An aspartate in a surface loop sits at the centre of this site, with helix ends and further loops around it. The target is the anti-sigma F factor antagonist from Alicyclobacillaceae, and the binder is a nanobody, numbered sequentially along its chain. All structures and outcomes here are a model's predictions, unverified by experiment.

Target sequence: MKVQIETMNRGAMMVATLHGELDHHAAENVRGTLDREIEATKVDCLILDLRGVTFMDSSGLGVILGRYKKMQAISGELVVTSLSKPVERLFEMSGLHKIMKIYKDRETAIKALKEVTK

Starting nanobody: EVQLVESGGGLVQPGGSLRLSCAASGRTSSIFREAWFRQAPGQEREFVAGIRVDSGWTLYADSVRGRFTNSRDNSKNTLYLQMNSLRAEDTAVYYCAATLTYKYKNRESLGYYDYWGQGTLVTVSS

This is the structural model for those sequences.
């Protein structure tokens, strides 16, 4: 599991791109990386780009939900993009699609968030 | 270390417009976030709009989204609130607030901000 961090809008927006399997083995490292970067960038909006995520289990869902709650605690925003069909089905079964916004790709999410102040 | 002075309040008819200003002085280069709050008679002070100074990223309360525009002139250290389509329920004392630091807490809460102006009264009445 690899995590790439890109910041934009002078740190107000962060795109975290995940590659590989987001499972029990990867969950703690991904959580730790995301938490450190959220604090370091003082981010207002976090985009999780999951296009490279080939597998996800309940541990992976927990990482995403936990980051969602972390962003909500500061009146920030978390959105996800580029879900594969298996991951999309997992989001639907768990109800996460009712909680957070899902975009087709990062470009769509970035455009929407720059044009809407939430 | 930071002083905030609001201006631009007044009497306006429903549907009208008004622009508030908040001039910052002191350690203005250290300001991380600024916000507008308002307090109507008998109500708690509530969040209206906030801005992250370095990026211009703006957050609005649902009650004002689409009607109010929060902006900042960083060269003048002045925060503006353009209020359009005003309603009677917008009547309140409007306060400018600022913080110099990132805090892990709700950015719409009063406790997020350390510096406050004295307020400017906006009355929306026919």
């Amino acid at each position: 599991m690899k995590v790439q961090i890109e910041t934009m809008n002078r740190g107000a927006m962060m795109v975290a791109t995940l590659h590989g399997e987001l499972d029990h083995h990867a969950a703690e490292n991904v959580r730790g990386t995301l938490d450190r970067e959220i604090e370091a960038t003082k981010v207002d909006c976090l985009i999780l780009d999951l296009r490279g995520v080939t597998f996800m289990d309940s541990s992976g869902l927990g990482v995403i939900l936990g980051r969602y709650k972390k962003m909500q605690a500061i009146s920030g925003e978390l959105v996800v993009t580029s879900l594969s069909k298996p991951v999309e089905r997992l989001f639907e079964m768990s109800g996460l699609h009712k909680i957070m916004k899902i975009y087709k790709d990062r470009e769509t999410a970035i455009k929407a968030l720059k044009e809407v102040t939430k | 270390e930071v002083q905030l002075v609001e201006s631009g309040g007044g009497l306006v008819q429903p549907g009208g417009s008004l622009r508030l200003s908040c001039a910052a002085s002191g350690r203005t280069s250290s300001i991380f976030r600024e916000a507008w709050f308002r307090q109507a008679p008998g109500q708690e002070r509530e969040f209206v709009a906030g801005i992250r100074v370095d990026s211009g990223w703006t957050l609005y309360a649902d009650s004002v989204r689409g009607r109010f525009t929060n902006s900042r002139d960083n060269s003048k250290n002045t925060l503006y609130l353009q209020m359009n389509s005003l309603r009677a329920e917008d009547t309140a004392v409007y306060y400018c607030a600022a913080t110099l630091t990132y805090k892990y807490k709700n950015r719409e809460s009063l406790g997020y901000y350390d510096y406050w102006g004295q307020g400017t009264l906006v009355t929306v009445s026919s």

The aspartate is the target's D44, which initially forms salt bridges with the binder's R33 (CDR1), R52 (CDR2) and R107 (CDR3). Mutations always refer to the binder. Each design is built from the baseline, the best design so far, and its mutations are discarded unless it becomes the new baseline.

## Design 1

L59→S in CDR2 with N106→F in CDR3 is predicted to disfavor binding. The model cannot place this nanobody reliably. L59 only grazes the target's S75, whereas N106 hydrogen-bonds to S75 and to the A73 backbone. Phenylalanine has no polar side-chain group to offer, which may matter, though either mutation could be responsible.

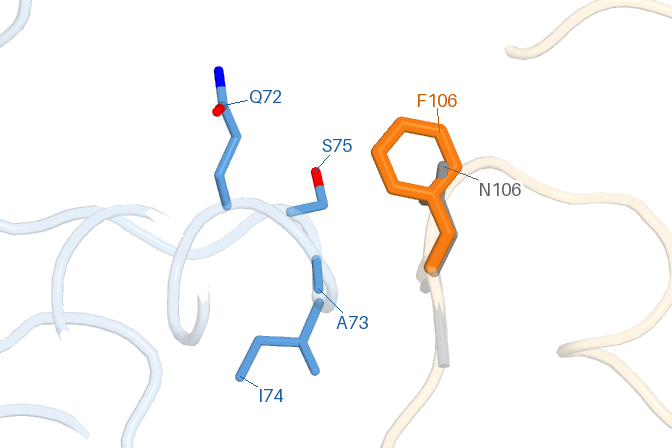
N106→F near target Q72, A73, I74 and S75, with the old side chain gray, the new one orange and the target blue. These views use one predicted model apiece and draw its polar contacts as dashes; the discussion ignores those that don't recur across predictions.

## Design 2

My guess is that G56→E in CDR2 with R107→K in CDR3 greatly strengthens predicted binding. Lysine keeps arginine's salt bridge to target D44 and its hydrogen bond to the I74 backbone, while the bond to S75 becomes a simple contact. E56 brushes T117, where glycine had no stable contact, and the binder's Y104 trades target K70 for I38 and E39. That reseating may help, but neither mutation is isolated. This becomes the baseline.

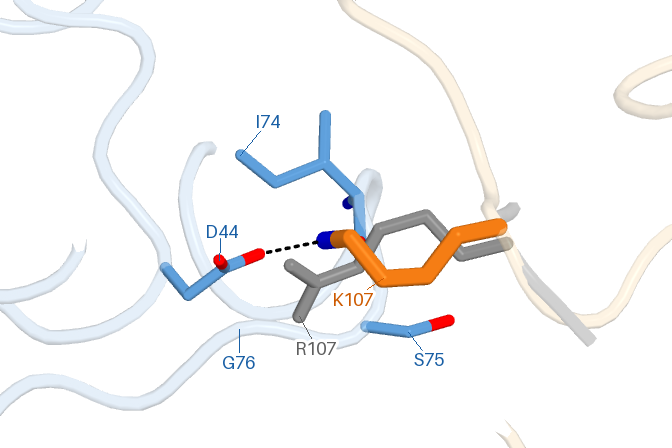
R107→K beside target D44, I74, S75 and G76.

## Design 3

Against the baseline, W57→F in CDR2 with K103→R and K107→R in CDR3 likely loses heavily on predicted binding. No dependable complex emerges. In the baseline, W57 lies against target D44, C45 and T117, K107 pairs with D44, and K103 has no lasting partner. All three swaps are conservative, and the contacts do not explain the loss.

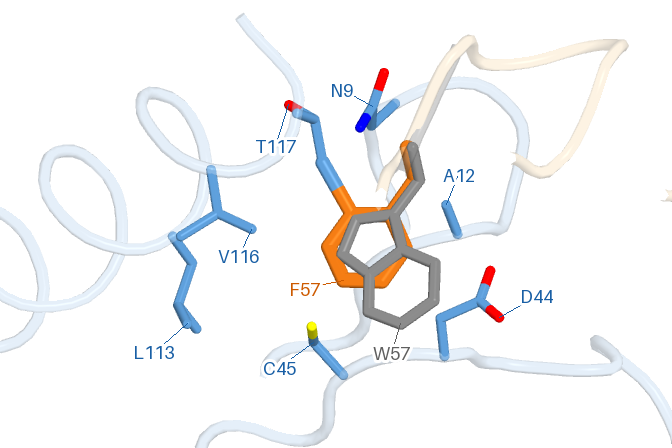
W57→F among target A12, D44, C45 and T117.

## Design 4

T58→P in CDR2 with Y104→F and E108→Y in CDR3 is predicted to strongly disfavor binding. F104 keeps target I74 but exchanges I38 and E39 for K70, while Y108 touches S75 as glutamate did. Position 58 slips from light contact with T117 to K118, and its neighbours S55 and W57 lose target N9 and D44, respectively. Proline restricts the backbone and removes an amide hydrogen, so it may unsettle CDR2.

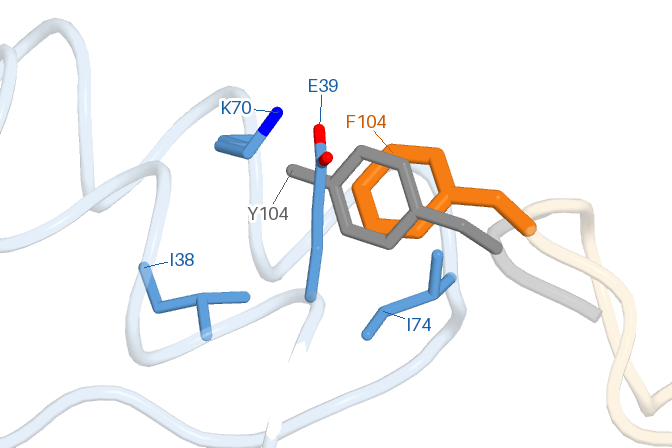
Y104→F near target I38, E39, K70 and I74.

## Design 5

I expect D54→T in CDR2 with Y104→L in CDR3 to weaken binding substantially. The nanobody shifts on the target: position 54 leaves R10, position 104 leaves I38, E39 and I74, and the binder's R52 loses its hydrogen bond to the R10 backbone. With the whole binder displaced, this says little about either side chain alone.

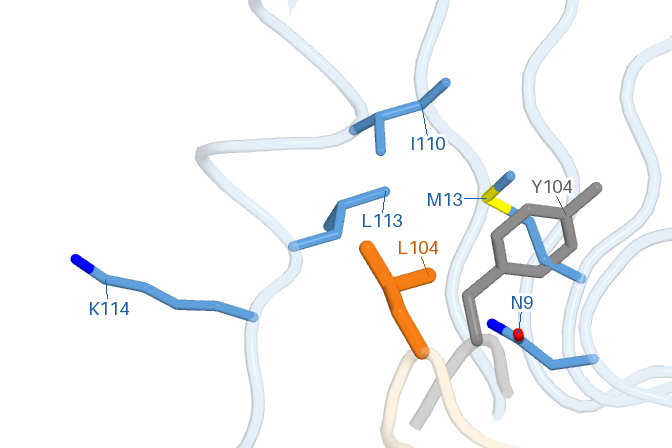
Y104→L, with the old binder laid onto the new pose, and target N9, M13, I110, L113 and K114.

## Design 6

Compared with the baseline, S55→G in CDR2 with Y102→Q and N106→Y in CDR3 likely loses by a wide margin in predicted binding. Its placement is uncertain. The original residues meet target N9, K42 and the A73/S75 region, respectively. Removing the ring beside K42 and adding bulk beside S75 are both plausible costs.

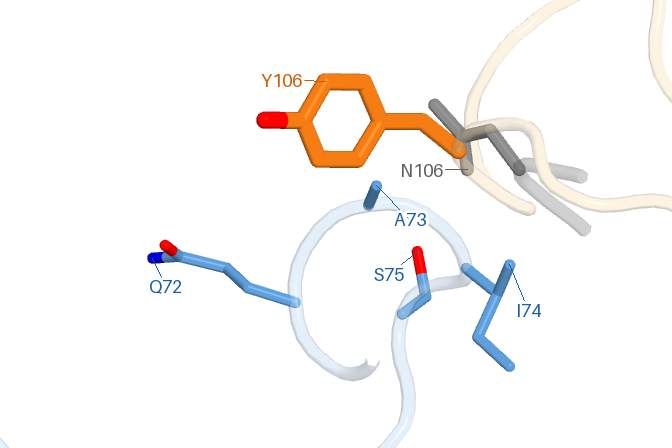
N106→Y near target Q72, A73, I74 and S75.

## Design 7

R52→L in CDR2 with Y102→V in CDR3 strongly disfavors modelled binding. The model finds no convincing arrangement. R52 normally pairs with target D44, hydrogen-bonds to the R10 and K42 backbones and touches A12. Leucine can supply none of that polar chemistry, a likely cost, although valine also removes the ring resting against K42.

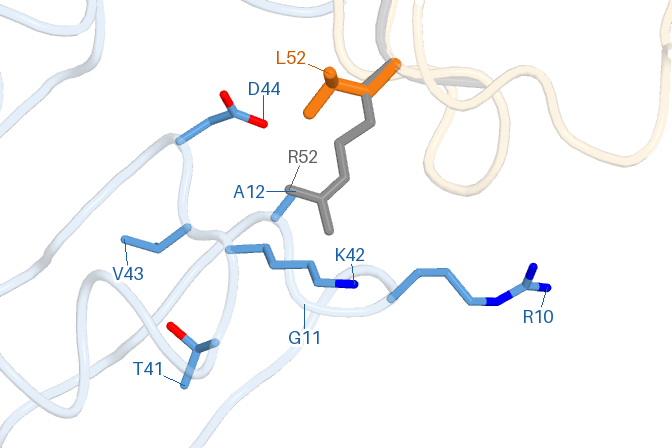
R52→L, laid onto the earlier design's pose, with target R10, A12, K42 and D44.

## Design 8

My prediction is that R33→S in CDR1 with N106→F in CDR3 greatly weakens binding. Short, neutral serine gives up the salt bridge to target D44. F106 retains the backbone hydrogen bond to A73 and leans against that residue, but loses the bond to S75. The binder also moves, breaking R52's bond to target R10 and Y104's contacts with I38 and E39. The missing polar links may have helped hold its orientation.

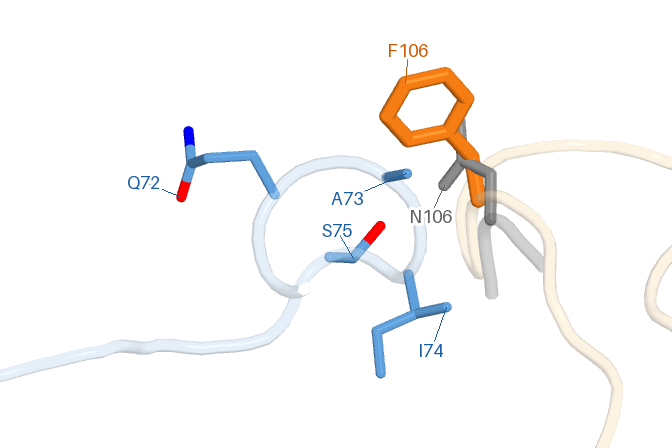
N106→F beside target Q72, A73, I74 and S75.

## Design 9

Against the baseline, Y102→E with E108→T, both in CDR3, likely loses on predicted binding. E102 still touches target K42, but the opposite charges form no salt bridge. T108 only skims S75, which glutamate contacted more fully. The binder's Y104 gains a hydrogen bond to the E39 backbone and loses I38 and I74, perhaps a poor exchange of nonpolar contact.

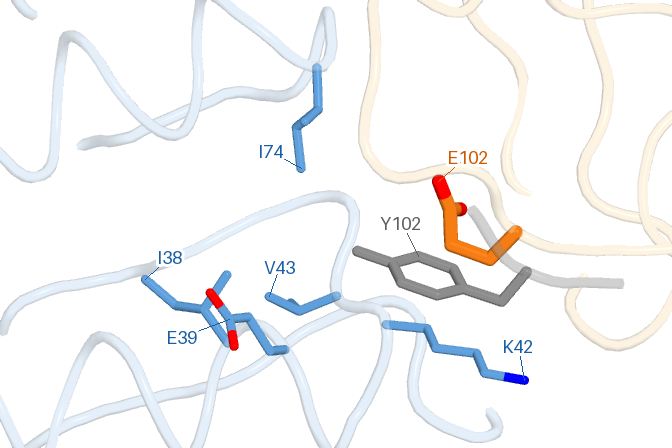
Y102→E near target E39, K42 and V43.

## Design 10

D54→F in CDR2 with Y102→T and K107→L in CDR3 is predicted to strongly disfavor binding. No reliable binding mode appears. Leucine cannot reproduce K107's salt bridge to target D44 or its side-chain hydrogen bonding near I74. The residues facing R10 and K42 change too, so the cause is unresolved.

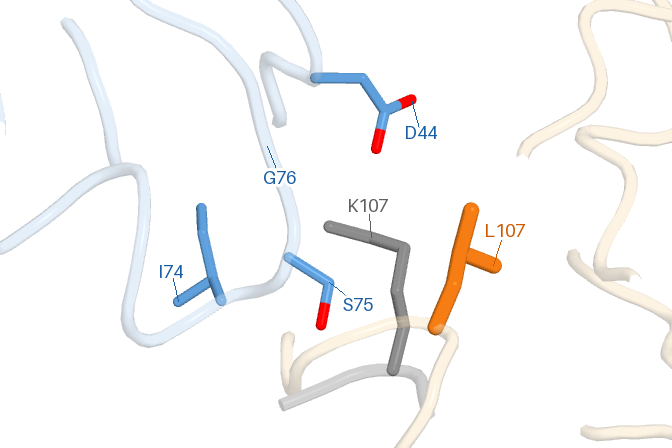
K107→L, laid onto the earlier design's pose, with target D44, I74, S75 and G76.

## Design 11

I expect Y102→R, Y104→F and K107→N, all in CDR3, to weaken binding sharply. The model does not settle on a complex. R102 would bring positive charge toward target K42, F104 drops the hydroxyl from the ring against I38, E39 and I74, and neutral N107 probably lacks lysine's reach toward D44.

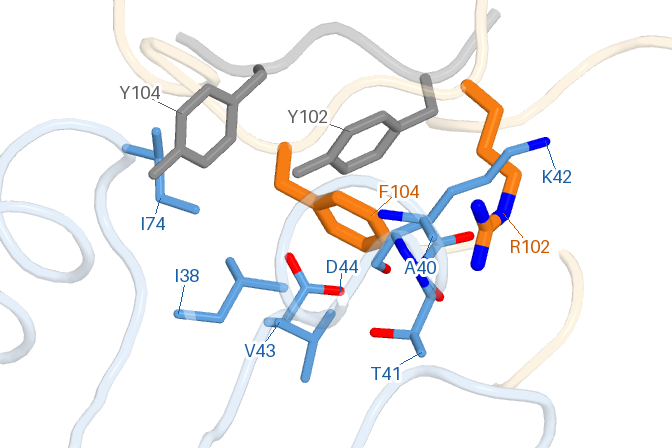
Y104→F and Y102→R, laid onto the earlier design's pose, with target I38, K42, V43, D44 and I74.

## Design 12

Against the baseline, L59→F in CDR2 with Y104→L and E108→K in CDR3 likely wins on predicted binding. Position 59 loses its faint contact with target S75, L104 keeps only E39, and K108 meets S75 as glutamate did. Elsewhere, the binder's F32 gains K42 and W57 gains N9 and A12, while W57 and K107 lose their D44 contact and salt bridge, respectively.

These mixed changes do not clearly explain the gain, but leucine at 104, also present in design 5, is evidently acceptable in this setting. All three mutations enter the baseline.

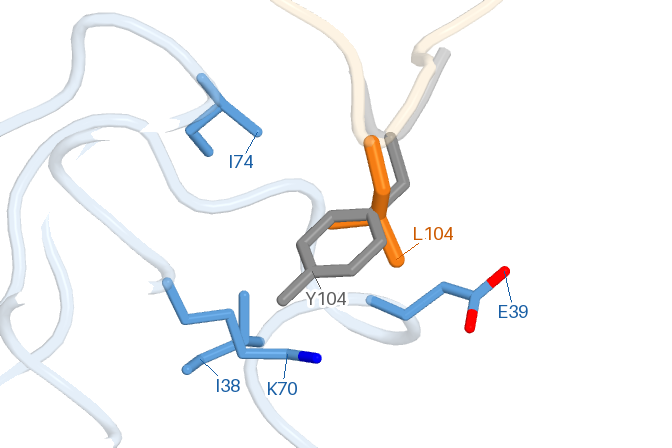
Y104→L near target I38, E39, K70 and I74.

## Design 13

F32→I in CDR1, D54→G in CDR2 and L104→M in CDR3 together disfavor predicted binding. I32 loses target K42. G54 keeps its backbone hydrogen bond to R10 but no longer packs there, while M104 adds I74 to E39. The binder's R52 switches its bond from R10 to G11, and Y102 loses V43. Reduced contact around K42 and V43 may outweigh methionine's extra reach.

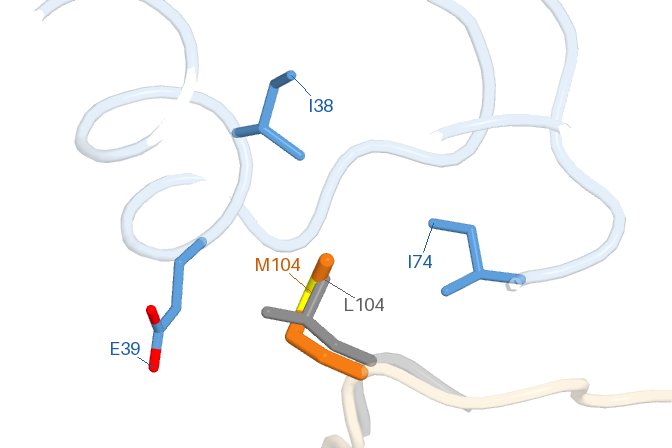
L104→M beside target I38, E39 and I74.

## Design 14

My guess is that D54→N, S55→A and W57→F, all in CDR2, strengthen predicted binding. N54 and A55 touch the target's N9–A12 loop only lightly, giving up firmer contacts with R10 and N9. F57 keeps A12, C45 and T117, sheds N9 and M13, and gains D44. The binder's E56 gains a backbone hydrogen bond to N9, and K107 recovers its salt bridge to D44.

Smaller side chains may let CDR2 seat better, although W57→F also appears in the unsuccessful design 3 and cannot take the credit alone. This becomes the baseline.

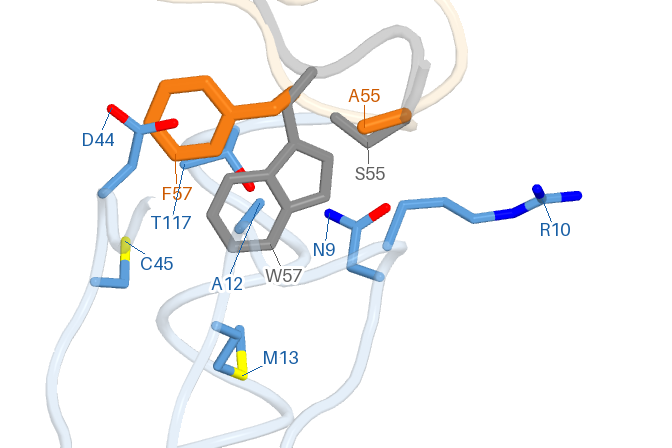
W57→F and S55→A with target N9, R10, A12, D44, C45 and T117.

## Design 15

Against the baseline, Y102→F with K107→A in CDR3 likely loses badly on predicted binding. The model yields no trustworthy placement. Y102 by now contacts target K42 and V43 and hydrogen-bonds to the V43 backbone, presumably through the hydroxyl that phenylalanine lacks. Alanine removes the amine linking K107 to D44 and the I74 and S75 backbones. Either loss could matter.

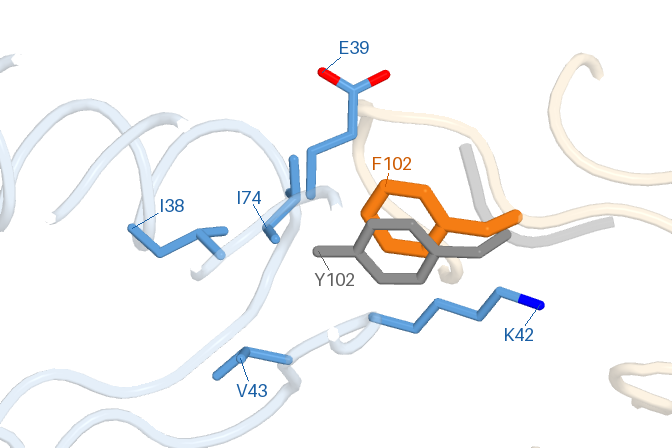
Y102→F, laid onto the earlier design's pose, with target K42, V43 and I74.

## Design 16

A55→H in CDR2 with Y102→I and L104→Y in CDR3 is predicted to strongly disfavor binding. H55 gains packing and a hydrogen bond at target R10, and Y104 extends beyond E39 to K70 and I74. However, I102 keeps only K42, and the binder's R52 loses R10 and A12 while E56 loses N9. The new contacts seem to come at the expense of more useful ones.

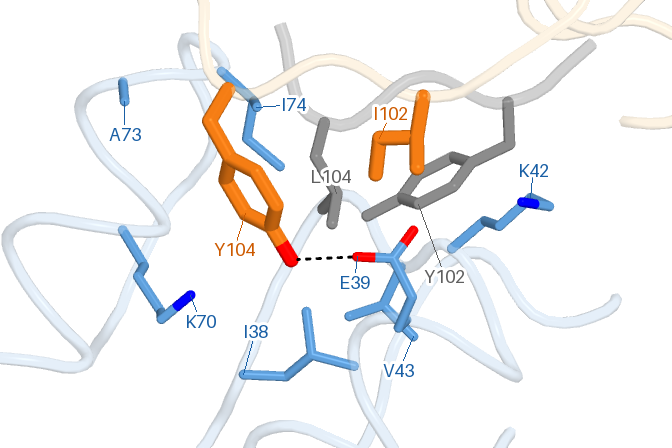
L104→Y and Y102→I with target E39, K42, V43, K70 and I74.

## Design 17

I expect E56→G in CDR2 with L104→Y and N106→D in CDR3 to weaken binding. G56 loses the backbone bond to target N9, Y104 trades E39 for I74, and D106 keeps its bond to S75 but not A73. The binder's N54 and A55 gain at R10 and N9, but F32, F57 and T58 lose K42, A12 and K118, respectively. The cost looks spread across all three loops.

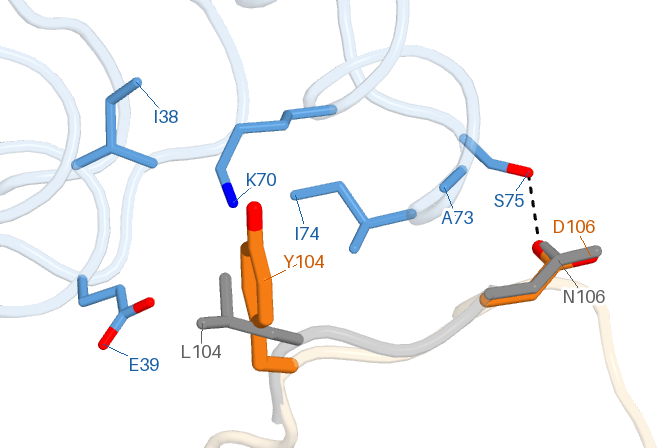
L104→Y and N106→D with target E39, A73, I74 and S75.

## Design 18

Against the baseline, F32→W in CDR1, F57→L in CDR2 and L104→F in CDR3 likely lose on predicted binding. W32 keeps target K42, and F104 adds I38, K70 and I74 to E39. L57 retains D44 and T117 but drops A12 and C45, suggesting that a ring covers this patch better. The binder's E56 and Y102 also lose their hydrogen bonds to N9 and V43.

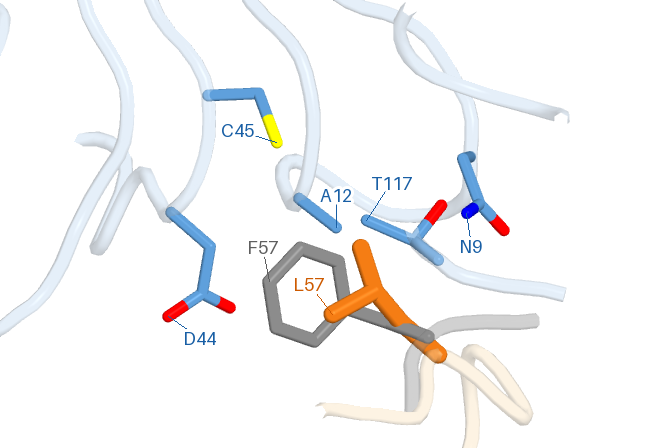
F57→L near target A12, D44, C45 and T117.

## What the target wants

The best is design 14, with a confidently modelled interface and predicted binding far better than the start. It carries D54→N, S55→A, G56→E, W57→F, L59→F, Y104→L, R107→K and E108→K.

Final nanobody: EVQLVESGGGLVQPGGSLRLSCAASGRTSSIFREAWFRQAPGQEREFVAGIRVNAEFTFYADSVRGRFTNSRDNSKNTLYLQMNSLRAEDTAVYYCAATLTYKLKNKKSLGYYDYWGQGTLVTVSS

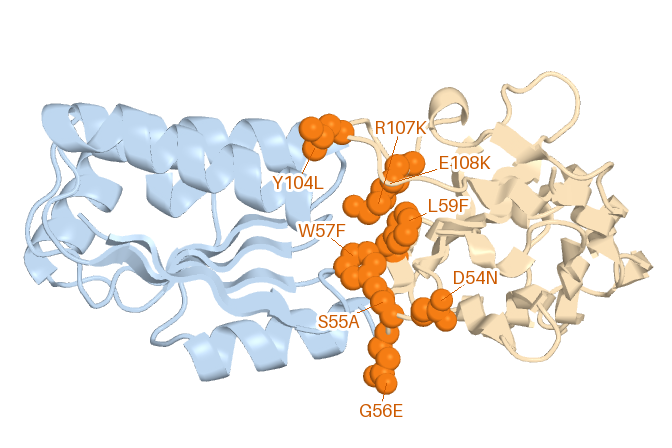
The final complex, with the target pale blue, the binder pale orange and side chains that differ from the start as orange spheres.

Mutations always come in groups here, so individual preferences are inferences. The predictions favor long, positive side chains around target D44: the binder's R33, R52 and K107, the latter two also hydrogen-bonding to nearby backbone. They favor tyrosine at 102 against K42 and V43, and asparagine at 106 beside A73 and S75; every design replacing either falls behind.

Aromatic rings suit binder position 32, against K42, and position 57, over A12, D44, C45 and T117. In CDR2, the predictions also favor a small residue at 55, with E56 and T58 forming backbone hydrogen bonds to N9 and the target's C-terminus. Leucine at 104 suffices against E39, and lysine at 108 against S75.

The predictions argue against neutralizing the binder residues around D44, putting proline at 58 or an aromatic at 106, and adding bulk at 55 or 104 for extra contacts while the surrounding hydrogen bonds are lost.